# Mutating a nanobody against a Hoeflea DUF3253 protein

Target, a DUF3253 domain-containing protein from Hoeflea: MTILDLLSKAGPGKSISPSDAARALAGSDERQWSRLMKPLRQVAIEMARAGEIEIRRKGKTVDPGDFRGVYRLALPGIPPADARP

Starting nanobody, numbered sequentially along the chain: QVQLQESGGGLVQTGGSLRLSCKASGRISSNYVVAWSRQAPGKQREFVASIVLSNGNAYYSGSVKGRFTVSRDNAKETVYLQMNDLKPEDSAVYYCAARPSVPTRRTGGGKVYWGRGTQVTVSS

This is the structural model for those sequences.
């Protein structure tokens, strides 16, 4: 599985959805890529705990061990849209 | 608390080089990510580059890849941005920012520290 390849193509400063990642890895057949959603989430959590990628929600990097709902994947960085005063 | 101060900005001609520094005035552990962003007048702040301090892995926006290099000197608690082949569109205030690599409750929930910025102006 090459989550890092997909993120490198998107570029740092960008994010991808887990369903887009699953489709890129397994092709357009919904039965095949939908089966990847749970394993992909687990791999993403492990990679994020190791600091290799980030899990983000609403543009913020979140705790990979404690998040719910819609999420995106990104290379390590600090999103400019989360600029603080 | 971590405070960040950028330095090294200035006026340079197209094709020139500058090296920016981001110095922390508190402790930045190896478990931090440091990033450079920039903002030109009337534009949104945009990502430039980042570096993971624990392993030195660096990441670049497409607009600067091949021209800019981010690096670290953990002993000096400093991150650098080497900017080569500068273009007028690189003119902006450059900001550094830092946060823990893995946000947890123990790491403050991923609080981001931002510097005040340093001006880079590239003349034609």
């Amino acid at each position: 599985m090459t989550i890092l390849d997909l993120l490198s193509k998107a570029g740092p400063g960008k994010s991808i959805s887990p369903s887009d990642a699953a489709r890129a890895l397994a092709g357009s057949d919904e039965r095949q890529w939908s089966r990847l959603m749970k394993p992909l989430r687990q791999v993403a959590i492990e990679m994020a705990r190791a600091g290799e990628i980030e899990i983000r929600r609403k543009g913020k990097t979140v705790d990979p061990g404690d998040f719910r709902g819609v999420y995106r994947l990104a290379l390590p960085g600090i999103p400019p849209a989360d600029a603080r005063p | 608390q971590v405070q960040l101060q950028e330095s090294g900005g200035g006026l340079v001609q197209t094709g020139g080089s500058l090296r920016l520094s981001c110095k922390a005035s508190g402790r930045i552990s190896s478990n931090y990510v440091v990033a450079w962003s920039r903002q030109a007048p009337g534009k949104q702040r945009e990502f430039v580059a980042s570096i993971v301090l624990s392993n030195g892995n660096a990441y670049y926006s497409g607009s600067v890849k091949g021209r800019f290099t981010v690096s670290r000197d953990n002993a000096k608690e400093t991150v650098y941005l080497q900017m080569n082949d500068l273009k007028p569109e690189d003119s902006a205030v450059y900001y550094c920012a830092a946060r823990p690599s893995v946000p947890t409750r123990r790491t403050g929930g991923g609080k981001v520290y931002w510097g005040r910025g340093t001006q880079v102006t590239v003349s034609s």

All structures and binding effects here are computed estimates that only experiments could confirm.

## Val33Tyr and Arg99Asn

Adding Val33Tyr and Arg99Asn to the binder should make binding much weaker than in the starting design, our first reference. In the reference, Val33 in CDR1 rests on the target's Pro76 and Gly77. Arg99 in CDR3 forms a salt bridge with target Glu54, hydrogen-bonds to the Gly77 backbone and lies against Thr61 and Ile78.

The candidate has no reliable pose. Asparagine lacks arginine's charge and reach, and tyrosine may be too bulky, but their effects can't be separated.

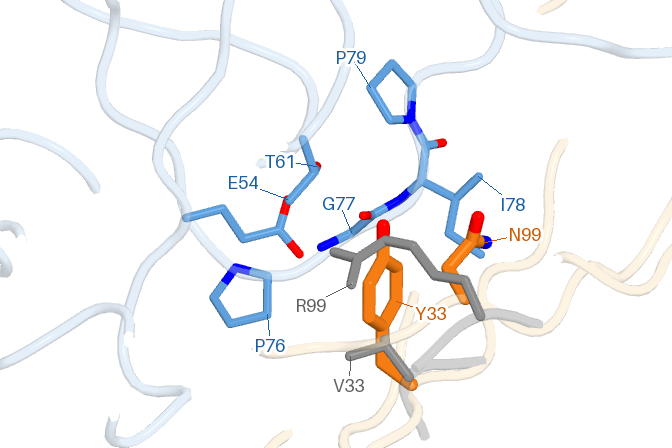
Val33Tyr and Arg99Asn laid onto the reference pose near target Glu54, Thr61 and Pro76 to Pro79, with old side chains gray, new ones orange and target residues blue. Each close-up shows one of several predicted models, with close polar atoms joined by dashes; a bond that most other predictions lack is treated as absent in the text.

## Ser50Gln and Tyr59Ser

The way I see it, Ser50Gln with Tyr59Ser is a large predicted loss for binding. Both positions are in CDR2, where Ser50 hydrogen-bonds to the backbone of target Pro76 and Tyr59 covers Pro12, Leu75 and Pro76. The candidate finds no convincing placement. Serine may be too small to replace the ring, or glutamine too long for the hydrogen-bonding spot.

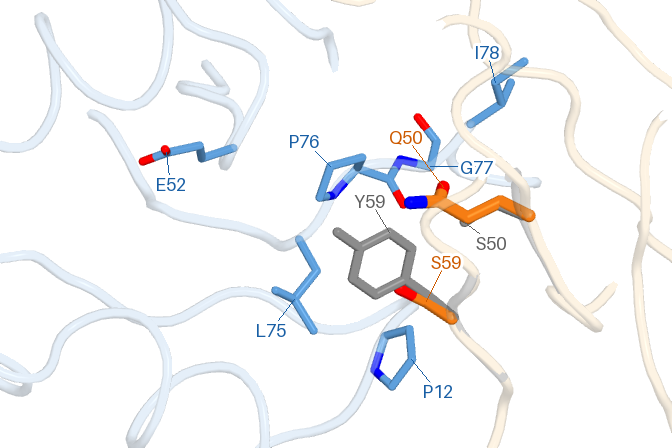
Ser50Gln and Tyr59Ser overlaid on the reference pose, near target Pro12, Leu75 and Pro76.

## Tyr59Arg

Tyr59Arg vs. the reference on predicted binding: a big advantage to the reference. This single mutation is enough to leave the pose uncertain. The target's two prolines and leucine make a nonpolar patch, which probably suits a flat aromatic ring better than a flexible, charged chain.

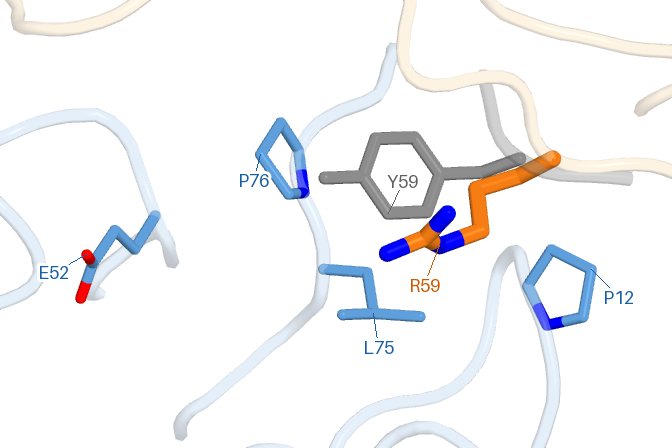
Tyr59Arg beside target Pro12, Glu52, Leu75 and Pro76.

## Tyr59Lys and Arg99Tyr

The Tyr59Lys and Arg99Tyr candidate looks, in the model, like a much worse binder than the reference. No dependable pose emerges. Lysine puts a charge where arginine just fared badly, and tyrosine cannot form a salt bridge with target Glu54. Either could account for the loss.

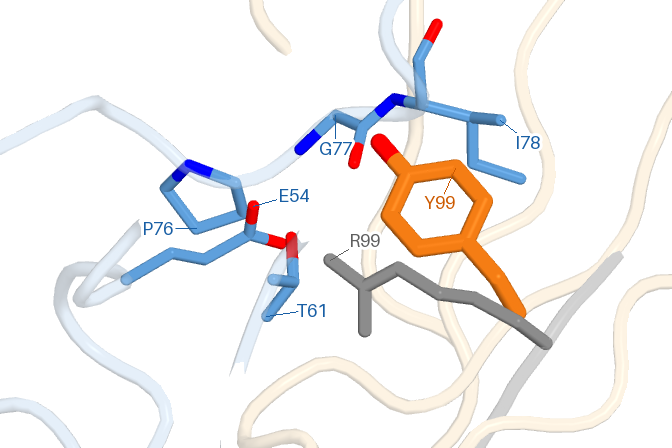
Arg99Tyr placed on the reference pose, near target Glu54, Thr61, Gly77 and Ile78.

## Ser101Leu

Relative to the reference, Ser101Leu makes the predicted interaction with the target stronger. Ser101 in CDR3 has no lasting contact, whereas leucine reaches the target's Gly51 and Pro76. The added nonpolar contact plausibly outweighs the one that binder Val33 loses with Gly77. This candidate becomes the reference.

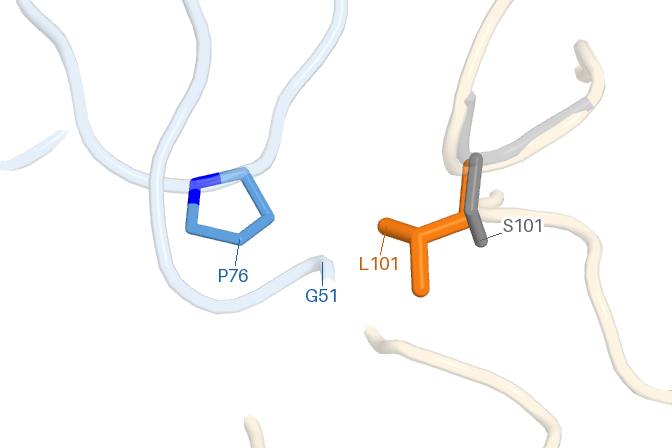
Ser101Leu with target Gly51 and Pro76.

## Ala35Lys and Val102Ala

Adding Ala35Lys and Val102Ala should weaken binding sharply. Ala35 in CDR1 sits against target Ile78, and Val102 in CDR3 against Arg49 and Pro64. The candidate can't be placed with confidence. Lysine brings bulk and charge to a nonpolar contact while alanine trims another, so both are suspects.

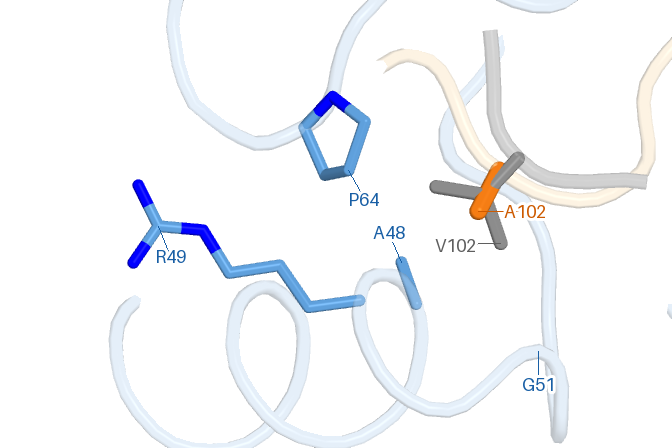
Val102Ala superimposed on the reference pose, near target Ala48, Arg49, Gly51 and Pro64.

## Val52Thr

I read Val52Thr as a predicted loss for binding. The binder's Val52, in CDR2, leans on target Pro76, which threonine only grazes. The two side chains have nearly the same shape, so the likely cause is trading a methyl for a hydroxyl beside a nonpolar ring.

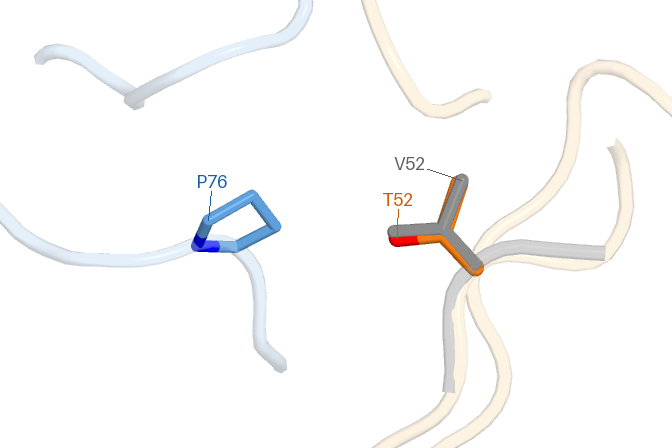
Val52Thr next to target Pro76.

## Tyr59His and Arg99Trp

Tyr59His with Arg99Trp vs. the reference: predicted binding strongly favors the reference. Histidine keeps only Pro76 of tyrosine's three target partners. Tryptophan hydrogen-bonds to Glu54 and touches Gly77, Ile78 and Pro79, but gives up the salt bridge, the backbone hydrogen bond and Thr61.

Elsewhere on the binder, Ala35 shifts from Ile78 to Gly77, and framework residues Arg45 and Phe47 lose Ala83 and Gly13, respectively. Neither mutation can be singled out.

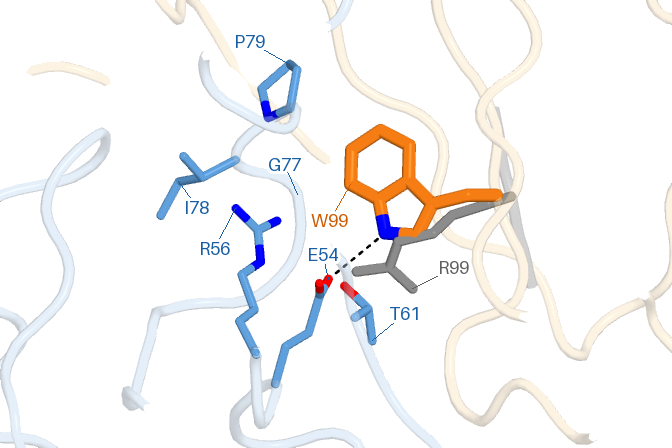
Arg99Trp among target Glu54, Arg56, Thr61, Gly77, Ile78 and Pro79.

## Val52Ile

The Val52Ile candidate looks like neither a better nor a worse binder in the prediction. Isoleucine meets target Pro76 just as valine does. Binder Trp114 gains Pro80, while Val33 and Leu101 lose Pro76. Staying nonpolar seems to matter more here than an extra carbon, and the reference keeps valine.

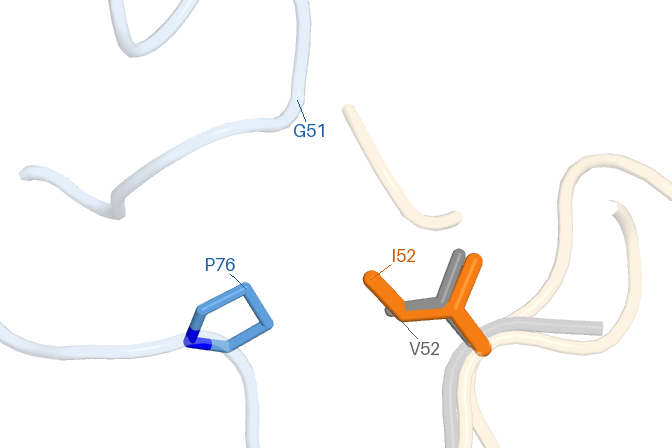
Val52Ile with target Gly51 and Pro76.

## Ala97Val

Relative to the reference, Ala97Val makes the modelled interaction far weaker. Ala97 in CDR3 touches target Ile78, yet the larger valine holds no consistent contact. Binder Arg45, Leu101 and Val102 also lose Ala83, Pro76 and Arg49, respectively. I infer that the branched side chain doesn't fit and unsettles the surrounding interface.

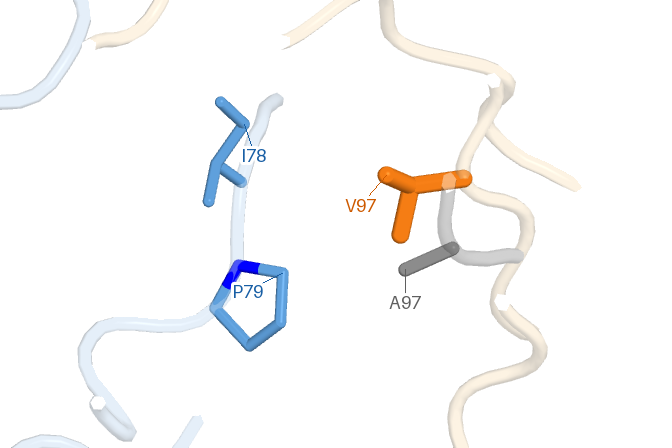
Ala97Val near target Ile78 and Pro79.

## Val52Ile and Tyr59Pro

Adding Val52Ile and Tyr59Pro should make binding weaker. Isoleucine stays on target Pro76, but the new proline reaches only Pro12. Binder Ser50 loses its hydrogen bond and Val33 its Pro76 contact, although Arg105 gains a salt bridge with target Asp66. Since Val52Ile alone is neutral, Tyr59Pro is the likelier cause.

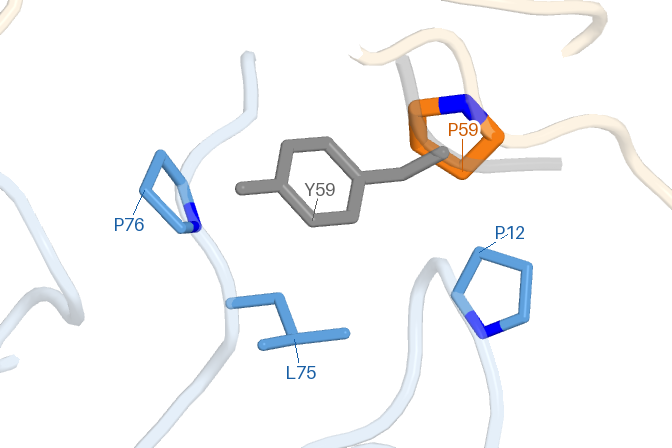
Tyr59Pro beside target Pro12, Leu75 and Pro76.

## Val33Ile and Ala35Gly

As I see it, Val33Ile with Ala35Gly is a gain for predicted binding. Isoleucine spans target Pro76 and Gly77, where the reference's valine reaches only Pro76. Glycine hardly meets Ile78, and binder Val52 and Leu101 come off Pro76.

The longer side chain may fit the target loop better, or glycine may give it room. The contacts don't settle which. Both mutations carry forward into the new reference.

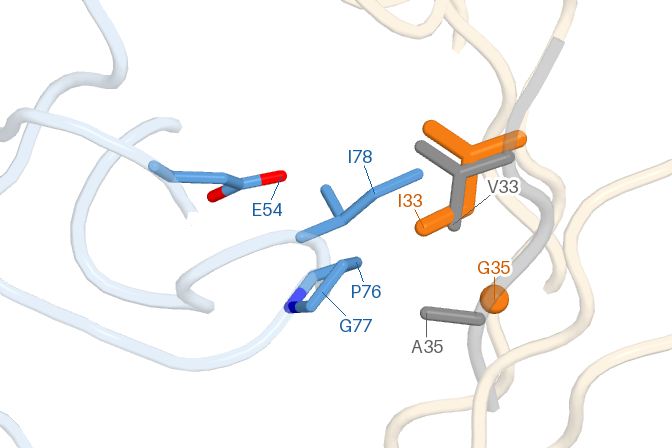
Val33Ile and Ala35Gly with target Glu54, Pro76, Gly77 and Ile78.

## Ile33Thr and Gly35Val

Ile33Thr with Gly35Val vs. the reference: the computed binding advantage goes to the reference by a wide margin. There is no trustworthy pose to inspect. Threonine offers target Pro76 and Gly77 less nonpolar surface, and valine adds bulk near Ile78. Either might be responsible.

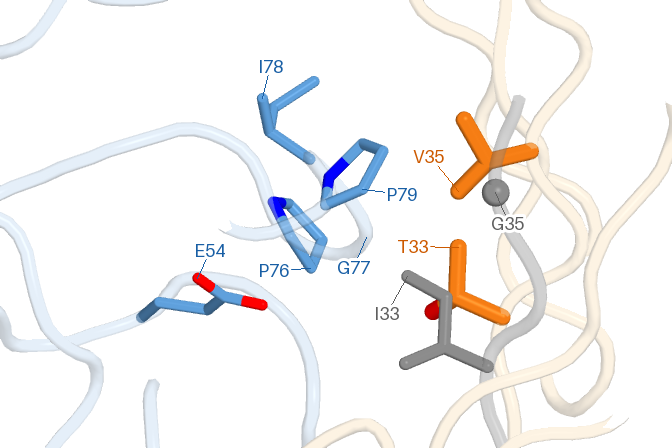
Ile33Thr and Gly35Val near target Glu54 and Pro76 to Pro79.

## Tyr59Val and Ala98Leu

The Tyr59Val and Ala98Leu candidate is predicted to be a much poorer binder than the reference. Valine keeps target Pro12 and Leu75 but misses Pro76. In CDR3, Leu98 only brushes Ile78, as alanine did.

Binder Arg99 loses Thr61 and Phe47 loses Gly13. New contacts from Ile33, Val52 and Asn55 apparently don't compensate. The result fits a preference for tyrosine at 59, though leucine may contribute.

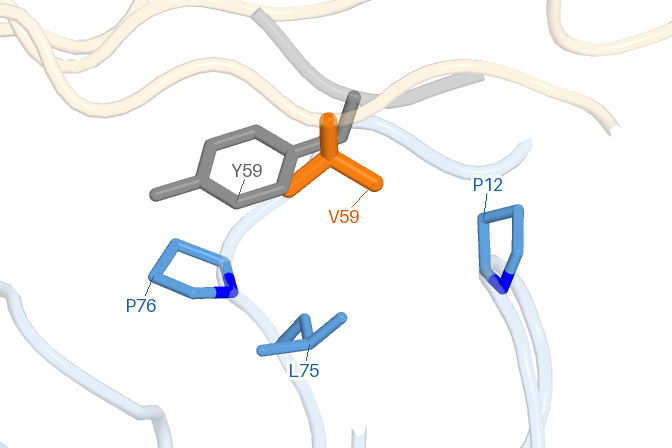
Tyr59Val against target Pro12, Leu75 and Pro76.

## Ala58Ser

Relative to the reference, Ala58Ser leaves the predicted interaction neither stronger nor weaker. Neither side chain at this CDR2 position keeps in touch with the target, so the hydroxyl presumably has nothing to offer it. Alanine stays.

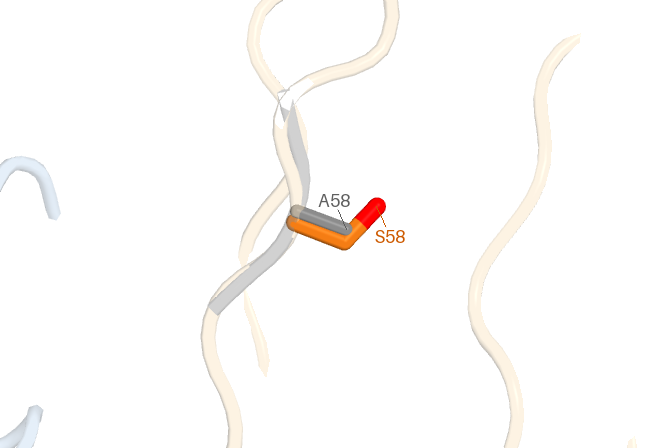
Ala58Ser, with no target residue close enough to draw.

## Pro103Leu and Gly110Ala

Adding Pro103Leu and Gly110Ala, both in CDR3, should make binding much weaker. Leucine retains proline's contacts with target Thr61 and Val62, while alanine loses glycine's faint touch on Thr61. Binder Val102 loses Pro64, and Val112 loses Ile78. Proline restricts a backbone and glycine permits unusual turns, so either mutation may reshape the loop.

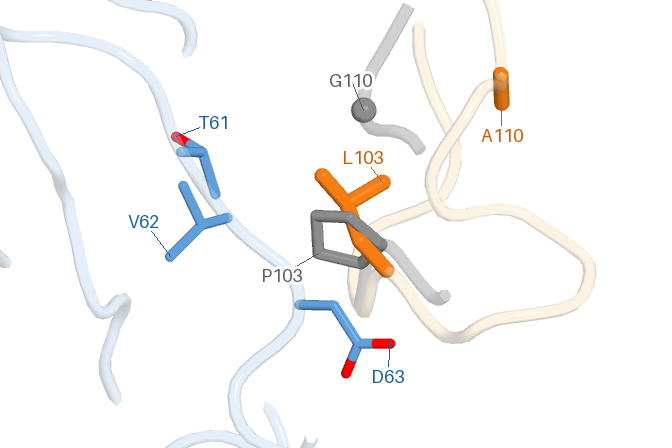
Pro103Leu and Gly110Ala near target Thr61, Val62 and Asp63.

## Gly35Val

To my eye, Gly35Val is a major loss for predicted binding. Glycine sits lightly by target Ile78, whereas valine contacts Pro79. Binder Ala97 loses Ile78, Arg45 loses Pro80 and Arg99 loses its hydrogen bond to Thr61, though Arg105 gains a backbone hydrogen bond with Asp63.

Valine probably pushes the target loop out of place. It could by itself explain the earlier result with Ile33Thr.

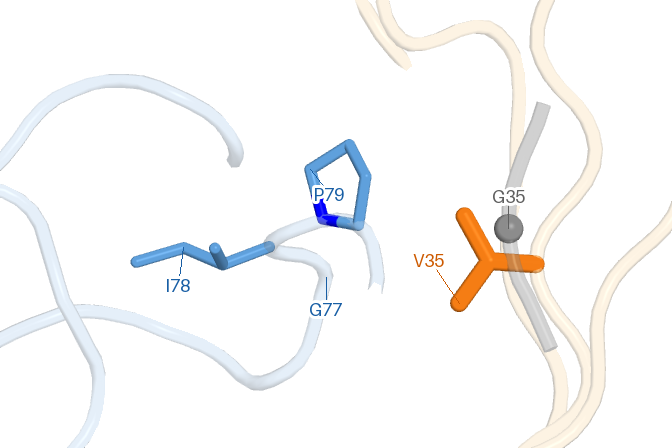
Gly35Val beside target Gly77, Ile78 and Pro79.

## Ser50Arg

Ser50Arg vs. the reference on modelled binding: the reference leads by a long way. Arginine still hydrogen-bonds to the backbone of target Pro76, and binder Ile33 and Leu101 gain Ile78 and Pro76, respectively. However, Phe47 loses Pro12 and Gly13, and Tyr59 loses Pro76. The long side chain seems to keep its own bond at the expense of its aromatic neighbors.

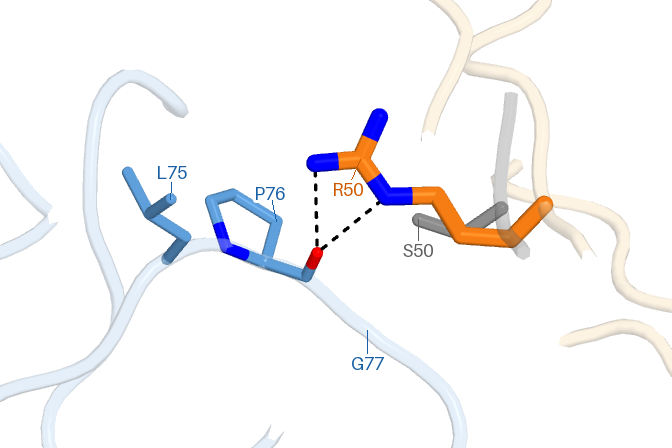
Ser50Arg with target Leu75, Pro76 and Gly77.

## What this target wants

The best design combines Val33Ile, Ala35Gly and Ser101Leu. It is predicted to bind far better than the start, with moderate confidence in its interface.

Final sequence: QVQLQESGGGLVQTGGSLRLSCKASGRISSNYIVGWSRQAPGKQREFVASIVLSNGNAYYSGSVKGRFTVSRDNAKETVYLQMNDLKPEDSAVYYCAARPLVPTRRTGGGKVYWGRGTQVTVSS

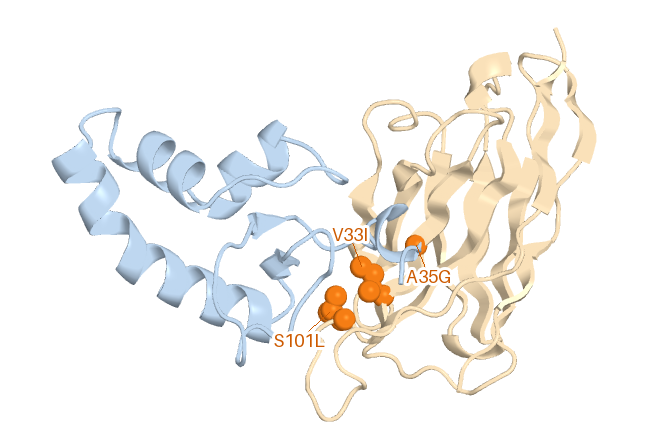
The final complex, with the target pale blue, the binder pale orange and the side chains that differ from the start as orange spheres.

The predictions favor a close, mostly nonpolar fit around the target's Leu75 to Pro80 loop. On the binder, that means Ile33 over Pro76 and Gly77, a nonpolar residue at 52, and Leu101 reaching to Gly51. Tyr59 covers Pro12, Leu75 and Pro76, and every candidate replacing it fares worse.

They also favor small residues next to that loop: glycine or alanine at 35, serine at 50 and alanine at 97. Binder Val112 and Trp114 add contacts with Ile78, Phe47 with Pro12 and Gly13, and Arg45 with Pro80, though these four are untested.

In CDR3, Arg99 pairs with target Glu54 and Arg105 with Asp66, while Val102 and Pro103 provide packing. Keeping them is the cautious choice, since Arg105 is never mutated and the others change only alongside a second mutation.

The predictions argue against extra bulk at 35, 50 or 97, a polar residue at 52, and a positive charge in place of the ring at 59.